Student: What chemical problem does this site on the MaoC-like domain-containing protein from a Clostridiaceae bacterium pose?

Tutor: It is mostly loops, with exposed backbone and nonpolar patches set among charges of both signs. A binder has to cover that surface while accommodating its polar groups. All structures and binding effects here are predicted from modelled interfaces, and none is measured.

Student: The target sequence is MYFEEYKIGTQYQVPTVQLTEQEIIDFAKKFDPRPLHIDHAEAAKSRFGGIIASGFHTISACWGEWVKMKIDAEHLVAGMRIDSAEWLKPVYPLDRLDGVVTIADKKILSKNKYGAVSFYLEVKNQNDDIALKITGTAMFKCQP

The starting design, a 70-residue minibinder, is SSEQIRRLIRIIAELERMLRRAQRQLAQSDDPEEKENLRKFIARVQKDLRFYRKELQEEMDKNGGDSGDQ

Predicted complex (target, then binder):
Amino acid sequence: MYFEEYKIGTQYQVPTVQLTEQEIIDFAKKFDPRPLHIDHAEAAKSRFGGIIASGFHTISACWGEWVKMKIDAEHLVAGMRIDSAEWLKPVYPLDRLDGVVTIADKKILSKNKYGAVSFYLEVKNQNDDIALKITGTAMFKCQP
Amino acid sequence: SSEQIRRLIRIIAELERMLRRAQRQLAQSDDPEEKENLRKFIARVQKDLRFYRKELQEEMDKNGGDSGDQ
């Protein structure tokens, strides 16, 4: 979509994400190697009682399903920033994560050339608890 | 579908492994706070097992009656 085609308040349902325990461990060994995400004995001693997903894994998996929908694929110039991220509930193996993306804001960067669009992703688990809130901003081409 | 049945079987097997591990950890723990956290985790896993065992049974019933054989 061109910058002008995004409408603030439009919502898109993101495909469900479900992470296996092994996927959680494999991601964290590479990208967030804390005992809580990789070591069964240490995770069992924690307040969570078992392995939980890295917050970075949850962001990556849910945002990746949004990207696969290709709604923001055409005329994208670049990602600009993550404005905010909040992890509100732990994500356990096999939790069902359902995301909704809202077009949250738009700003002209260069008249008739580029604009910034802000996307708010809210992710709920199978209990309807919010597990993740993230807002990201990306640059798009304007219509010729 | 057969792919959905295989997926559900894998999920249930994973949950069963997680449950057995957590039950062993609970049996070996002598910390009351750790035990309470493990009991909550075990209850979560048991709830998920009930859900997916029901899903598997429903999916097998569909494939037994609804699999293109009809």

How do they meet?

Tutor: The binder's first helix runs past target Gln18, Leu94, Pro93, Glu21 and His40. Its second faces the target's Lys45 to Gly50 stretch, Tyr92, Asp95 and Arg96. Each variant is compared with the parent sequence, the best design so far.

Student: If you tried Arg21→Ser/Phe41→Tyr in the binder, what would you anticipate?

Tutor: A large predicted decline, with no reliable pose. Binder Arg21 forms a salt bridge with target Glu21, and both hydrogen-bonds to and packs against target His40. Serine is probably too short to replace it, although the change at binder 41, over the target's loops, could also contribute.

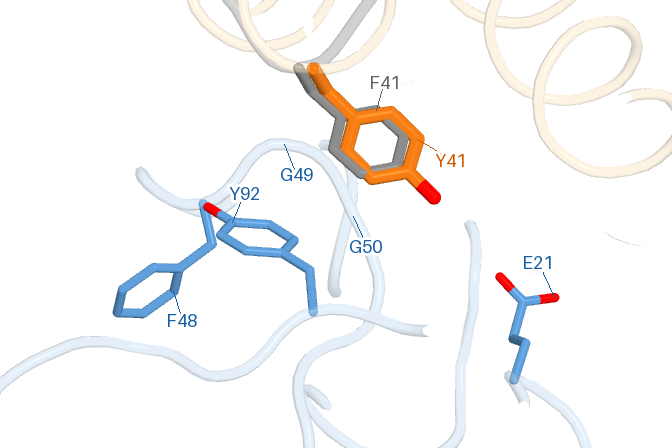
Phe41→Tyr near target Gly49, Gly50 and Tyr92, with the old side chain gray, the new one orange and target residues blue. Dashes in these pictures mark polar contacts in a single prediction; some don't hold up in repeat predictions, and the text doesn't count them.

Student: Summarise the consequence of Phe41→Tyr/Met60→Gln.

Tutor: Enhanced predicted binding, so this becomes the parent sequence. Tyrosine covers target Gly49, Gly50 and Tyr92 as phenylalanine does; glycines leave backbone exposed for a flat ring to lie on. Neither residue at binder 60 touches the target steadily, so the contacts don't explain the gain. Still, Tyr41 is tolerated, which implicates Ser21 in the previous decline.

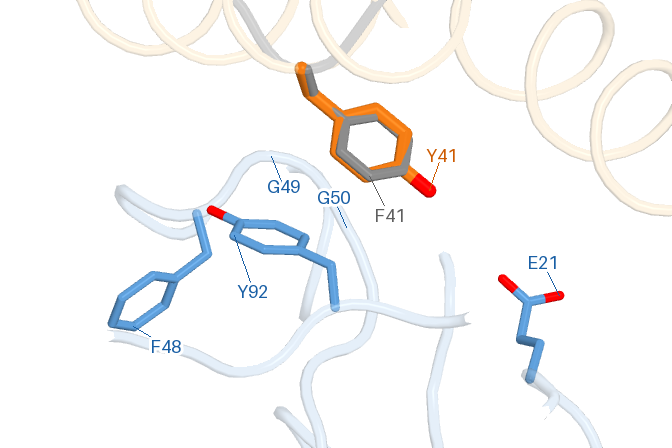
Phe41→Tyr beside target Phe48, Gly49, Gly50 and Tyr92.

Student: Is Arg21→Asp/Arg44→Ala stronger, weaker or unchanged?

Tutor: Much weaker in the prediction, which finds no dependable pose. Binder Arg44 normally rests on target Tyr92 and pairs with Asp95. This variant removes both arginines' salt bridges and puts an acid near target Glu21, any of which might hurt.

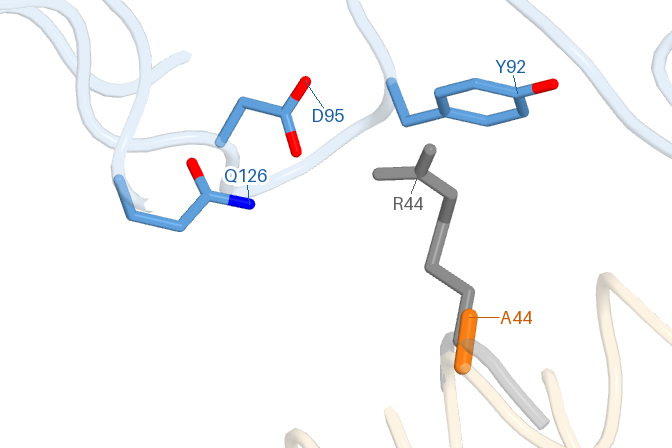
Arg44→Ala laid onto the parent sequence's pose, near target Tyr92, Asp95 and Gln126.

Student: What would you expect from Glu14→Met/Leu15→Glu?

Tutor: A steep decline in computed binding, and the placement becomes uncertain. Both original residues pack against target Leu94, while binder Glu14 also touches Thr20 and hydrogen-bonds to the target's Glu21 backbone. Methionine cannot reproduce that bond, and a charge at 15 probably suits the nonpolar leucine poorly.

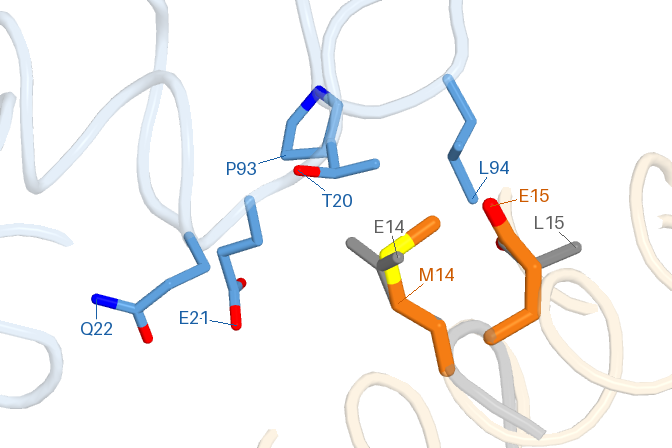
Glu14→Met/Leu15→Glu laid onto the parent sequence's pose, near target Thr20, Glu21, Pro93 and Leu94.

Student: How would you sum up Arg21→Glu/Tyr52→Phe?

Tutor: Greatly reduced predicted binding. The binder's new glutamate makes no lasting contact. Without its hydroxyl, binder 52 loses hydrogen bonds to target Gln18 and Arg96 and rests against Gln126. Binder Arg17 takes over the salt bridge to target Glu21, but binder Ile11 and Glu14 lose contacts, suggesting that the first helix shifts.

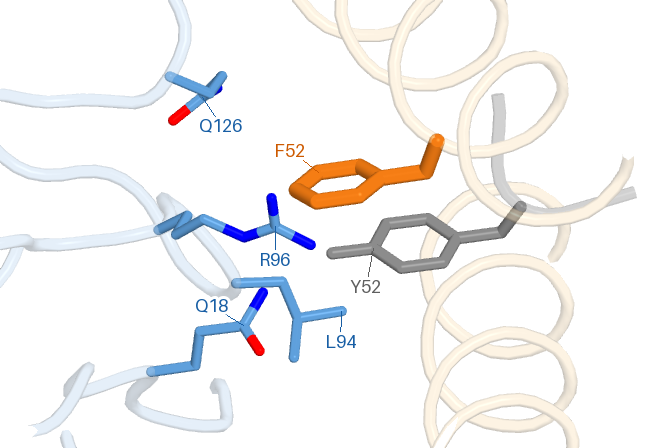
Tyr52→Phe among target Gln18, Leu94, Arg96 and Gln126.

Student: Which bin does Gln25→Arg/Leu38→Tyr belong in: stronger, weaker or no change?

Tutor: Weaker by a wide margin, as modelled. Binder 25 still touches target Ala44 but loses its hydrogen bond to the His40 backbone. Binder Tyr38 gains a bond to the Ala44 backbone while giving up leucine's contact with Gly49, and binder Glu34 leaves target Lys45. Two larger side chains may crowd this corner.

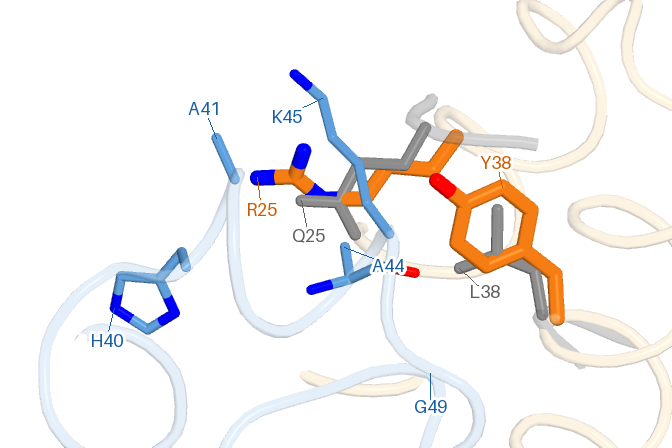
Gln25→Arg/Leu38→Tyr around target His40, Ala44, Lys45 and Gly49.

Student: What do you anticipate for Asn37→Leu/Leu38→Val?

Tutor: A large predicted decline, without a convincing pose. In the parent sequence, binder Asn37 lies against target Arg47, and Leu38 spans target Ala44 and Gly49. Valine may fall short of that span, or leucine at 37 may suit the polar loop less well.

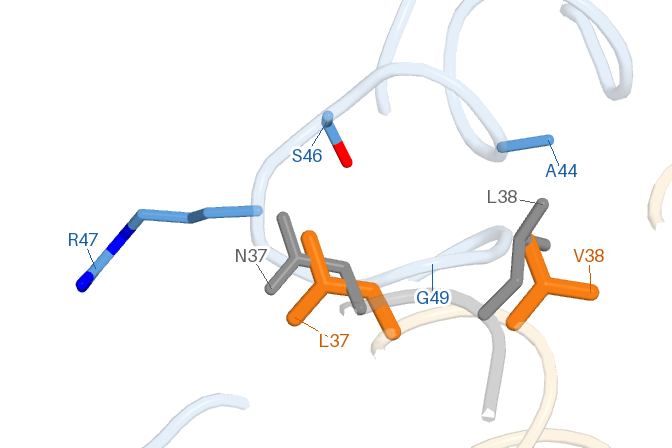
Asn37→Leu/Leu38→Val near target Ala44, Ser46, Arg47 and Gly49.

Student: Summarise the effect of Leu15→Arg/Asp48→Val.

Tutor: Sharply reduced predicted binding, with no trustworthy placement. Binder Asp48 sits near the like-charged target Asp95, so removing it might seem helpful. But binder Leu15 also gives way to a charged residue beside target Leu94. Both variants with a charge at 15 fare poorly, though neither tests it alone.

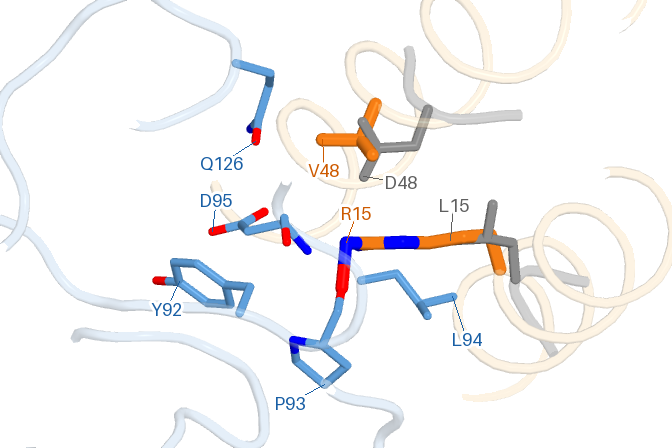
Leu15→Arg/Asp48→Val near target Tyr92, Leu94, Asp95 and Gln126.

Student: Would you class Arg21→Val/Glu34→Arg/Tyr52→His as stronger, weaker or unchanged?

Tutor: Predicted to be far weaker. Binder Val21 only grazes target His40 and cannot form the salt bridge. Binder His52 keeps the hydrogen bond to target Gln18 but loses that to Arg96. Binder Arg34 still packs against target Lys45, now bringing positive charges together. Each is a plausible cost.

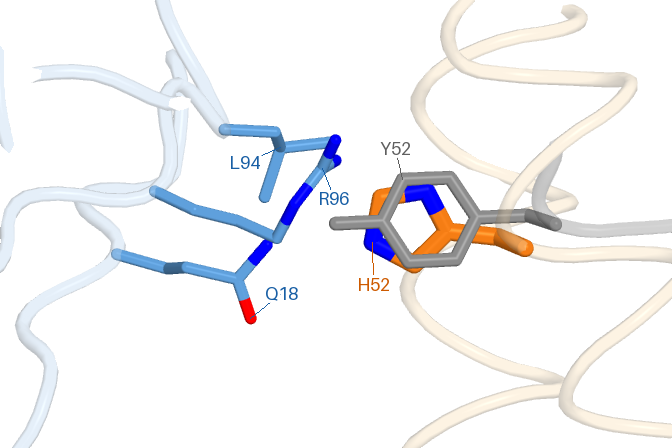
Tyr52→His beside target Gln18, Leu94 and Arg96.

Student: And if you tried Met18→Ser/Leu38→Lys?

Tutor: I would anticipate a large decline from the modelling. Binder 18 trades packing on target Pro93 for a hydrogen bond to Glu21. Binder Lys38 still touches target Ala44 but trades packing on Gly49 for a backbone hydrogen bond, and binder Glu14 leaves target Leu94. The new polar contacts apparently don't repay the lost packing, perhaps because water already satisfies those groups.

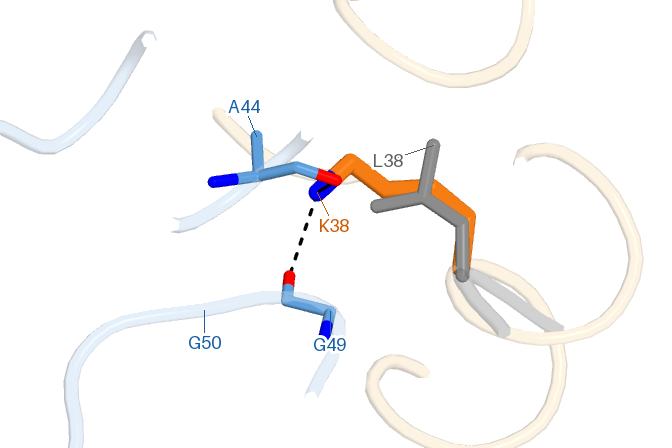
Leu38→Lys near target Ala44, Gly49 and Gly50.

Student: What is the consequence of Met18→Ile/Glu34→Val?

Tutor: Enhanced computed binding, and both changes enter the parent sequence. Binder Ile18 keeps methionine's contact with target Pro93 and adds packing against Glu21. Binder Val34 touches target Lys45 as glutamate does, so that contact needs no negative charge. Closer nonpolar fit may be the reason, but neither change can claim the credit alone.

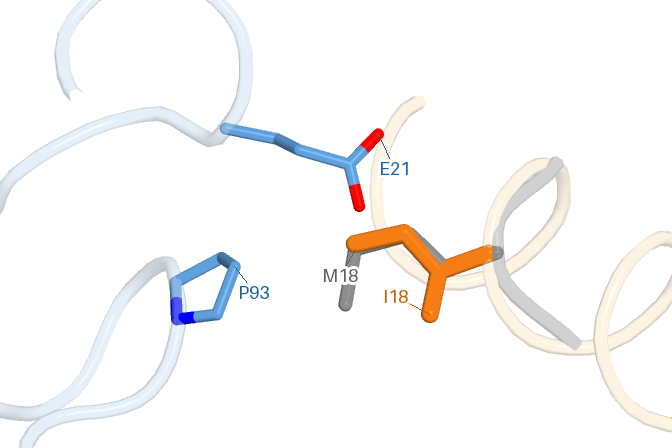
Met18→Ile beside target Glu21 and Pro93.

Student: Sort Ile18→Val/Asn37→Ser for me: stronger, weaker or no change?

Tutor: Much weaker, by prediction, and no pose is convincing. Both side chains get shorter, so binder 18 may no longer fill the space by target Glu21 and Pro93, and binder 37 may miss target Arg47.

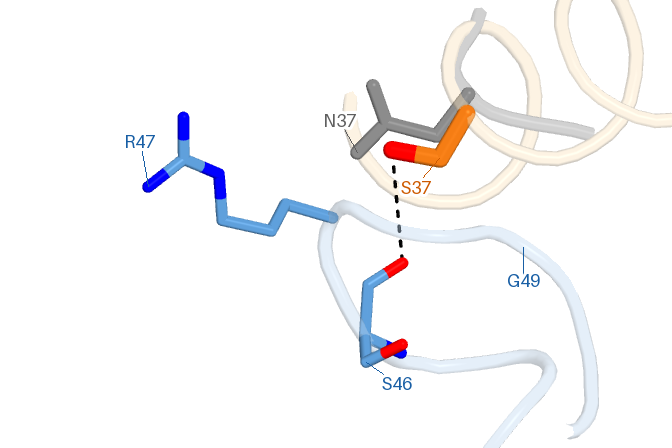
Asn37→Ser near target Ser46, Arg47 and Gly49.

Student: What outcome would you expect for Arg21→Gln/Gln25→Met/Tyr41→Ile?

Tutor: A large predicted decline. Binder Gln21 retains the target His40 contacts without the salt bridge, while Met25 packs on His40 in place of bonding to its backbone and touching Ala44. Binder Ile41 reaches the same residues as tyrosine, but binder Leu38 leaves target Gly49, Asn37 moves off Arg47, and Glu14 loses Thr20. The whole binder may sit differently.

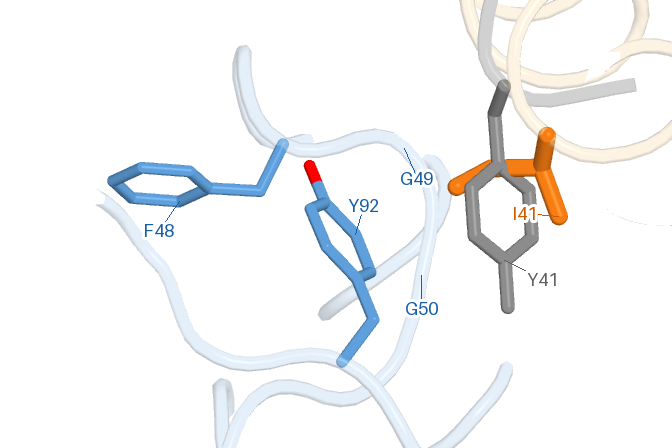
Tyr41→Ile beside target Phe48, Gly49, Gly50 and Tyr92.

Student: Give me your summary of Glu14→Arg/Tyr41→Met/Phe51→Leu.

Tutor: Predicted binding is greatly reduced, with the pose left in doubt. The binder loses the acid that bonds to the target's Glu21 backbone, the ring over Gly49 and Gly50, and the ring against Arg96. Flat aromatic faces often suit backbone and arginine, but these losses can't be separated.

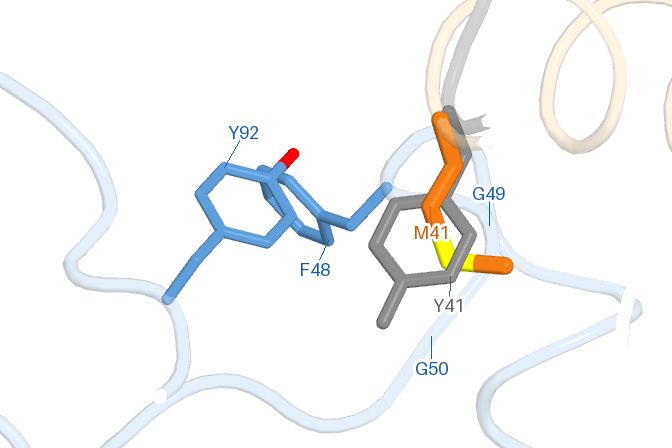
Tyr41→Met laid onto the parent sequence's pose, near target Gly49, Gly50 and Tyr92.

Student: Stronger, weaker or unchanged for Ile18→Arg/Arg21→Ser?

Tutor: Far weaker in the model, which yields no credible pose. Arginine at binder 18 might in principle pair with target Glu21, but it replaces compact packing against Pro93, while serine at binder 21 probably cannot cover target His40.

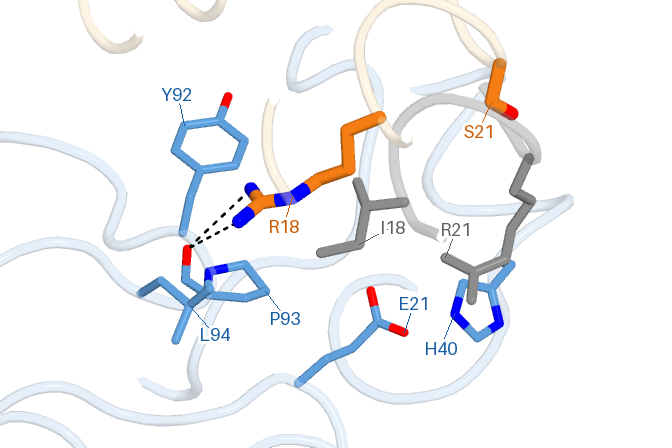
Ile18→Arg/Arg21→Ser near target Glu21, His40, Pro93 and Leu94.

Student: What would you anticipate from Arg21→Tyr/Tyr41→Phe?

Tutor: Essentially no change in predicted binding, so the parent sequence stays. Binder Tyr21 gives up the salt bridge but packs on target His40 and hydrogen-bonds to the Ala41 backbone. Binder Phe41 keeps tyrosine's contacts, while binder Gln25 loses its backbone bond. The salt bridge therefore seems replaceable when a large side chain covers His40 and finds another polar partner.

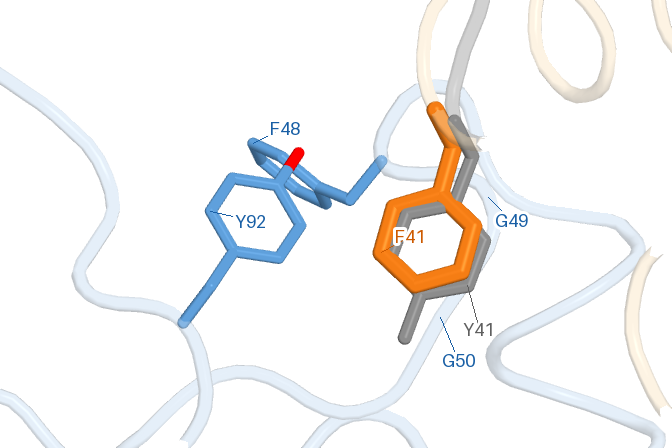
Tyr41→Phe beside target Phe48, Gly49, Gly50 and Tyr92.

Student: Summarise what Ser2→Met/Ala22→Thr/Gln25→Asn does.

Tutor: It enhances predicted binding and becomes the parent sequence. Binder Asn25 stays on target Ala44 without glutamine's bond to the His40 backbone. Binder 22, previously without steady contact, now brushes target Gly49, and binder 2 remains clear of the target. Farther away, binder Lys47 and Asp48 gain hydrogen bonds to target Asn127 and Gln126, respectively. A small repositioning may be responsible, though which change causes it is unclear.

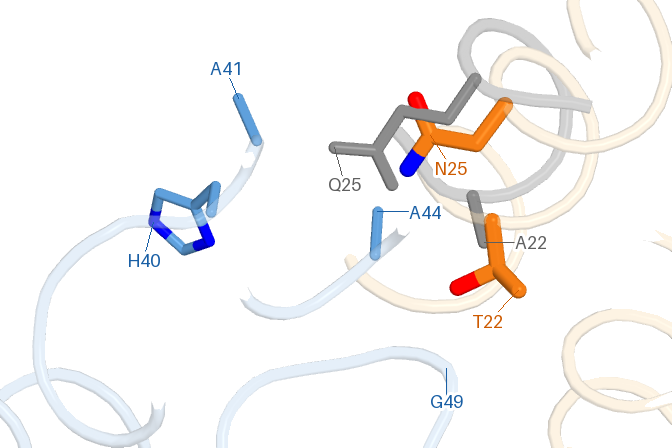
Gln25→Asn/Ala22→Thr near target His40, Ala44 and Gly49.

Student: Where would you sort Glu14→Asn/Asp48→Glu?

Tutor: With the much weaker predicted binders. Binder Asn14 only skims target Leu94, losing Thr20 and the bond to the Glu21 backbone. Binder Glu48 keeps the bond to target Gln126 and is no longer close to Asp95. That makes position 14 the likelier cause, though it isn't isolated.

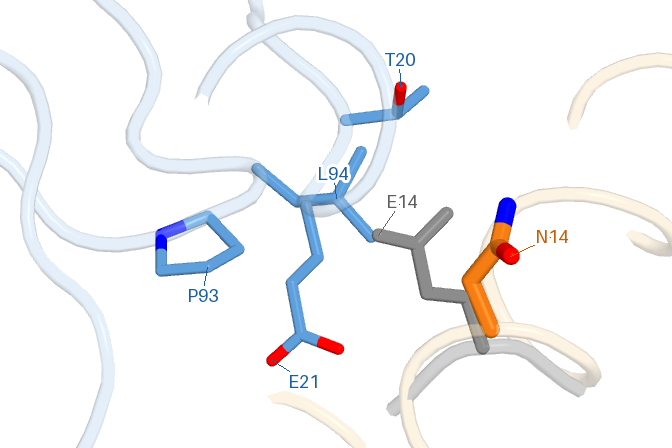
Glu14→Asn near target Thr20, Glu21, Pro93 and Leu94.

Student: Which design comes out best overall?

Tutor: The one carrying Ser2→Met/Met18→Ile/Ala22→Thr/Gln25→Asn/Glu34→Val/Phe41→Tyr/Met60→Gln. It is predicted to bind far better than the starting design, with a confidently modelled interface.

Its sequence is SMEQIRRLIRIIAELERILRRTQRNLAQSDDPEVKENLRKYIARVQKDLRFYRKELQEEQDKNGGDSGDQ

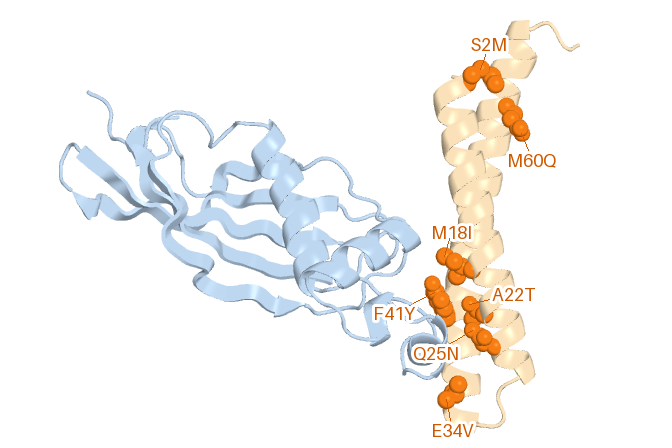
The final complex, with the target pale blue, the binder pale orange and side chains that differ from the start as orange spheres.

Student: So what does this target want from a binder?

Tutor: On the binder's first helix, the predictions favor nonpolar Ile11 and Leu15 against target Leu94, Ile18 against Pro93, and Glu14 reaching the target's Glu21 backbone. Binder 21 suits a large side chain that covers target His40 and makes a polar contact, arginine or tyrosine.

On the second helix, they favor binder Asn37 and Leu38 along the target's Arg47 to Gly49 loop, and an aromatic ring at 41 over Gly49, Gly50 and Tyr92. The best design also keeps binder Arg44 paired with target Asp95, Phe51 against Arg96 and Tyr52 bonded to Gln18, with binder Lys47 and Asp48 reaching target Asn127 and Gln126.

They argue against charges at binder 15, 18 or 38, small or acidic residues at 21, replacing Glu14, and trading packing for extra hydrogen bonds. Because every variant combines changes, the evidence for any single position remains an inference.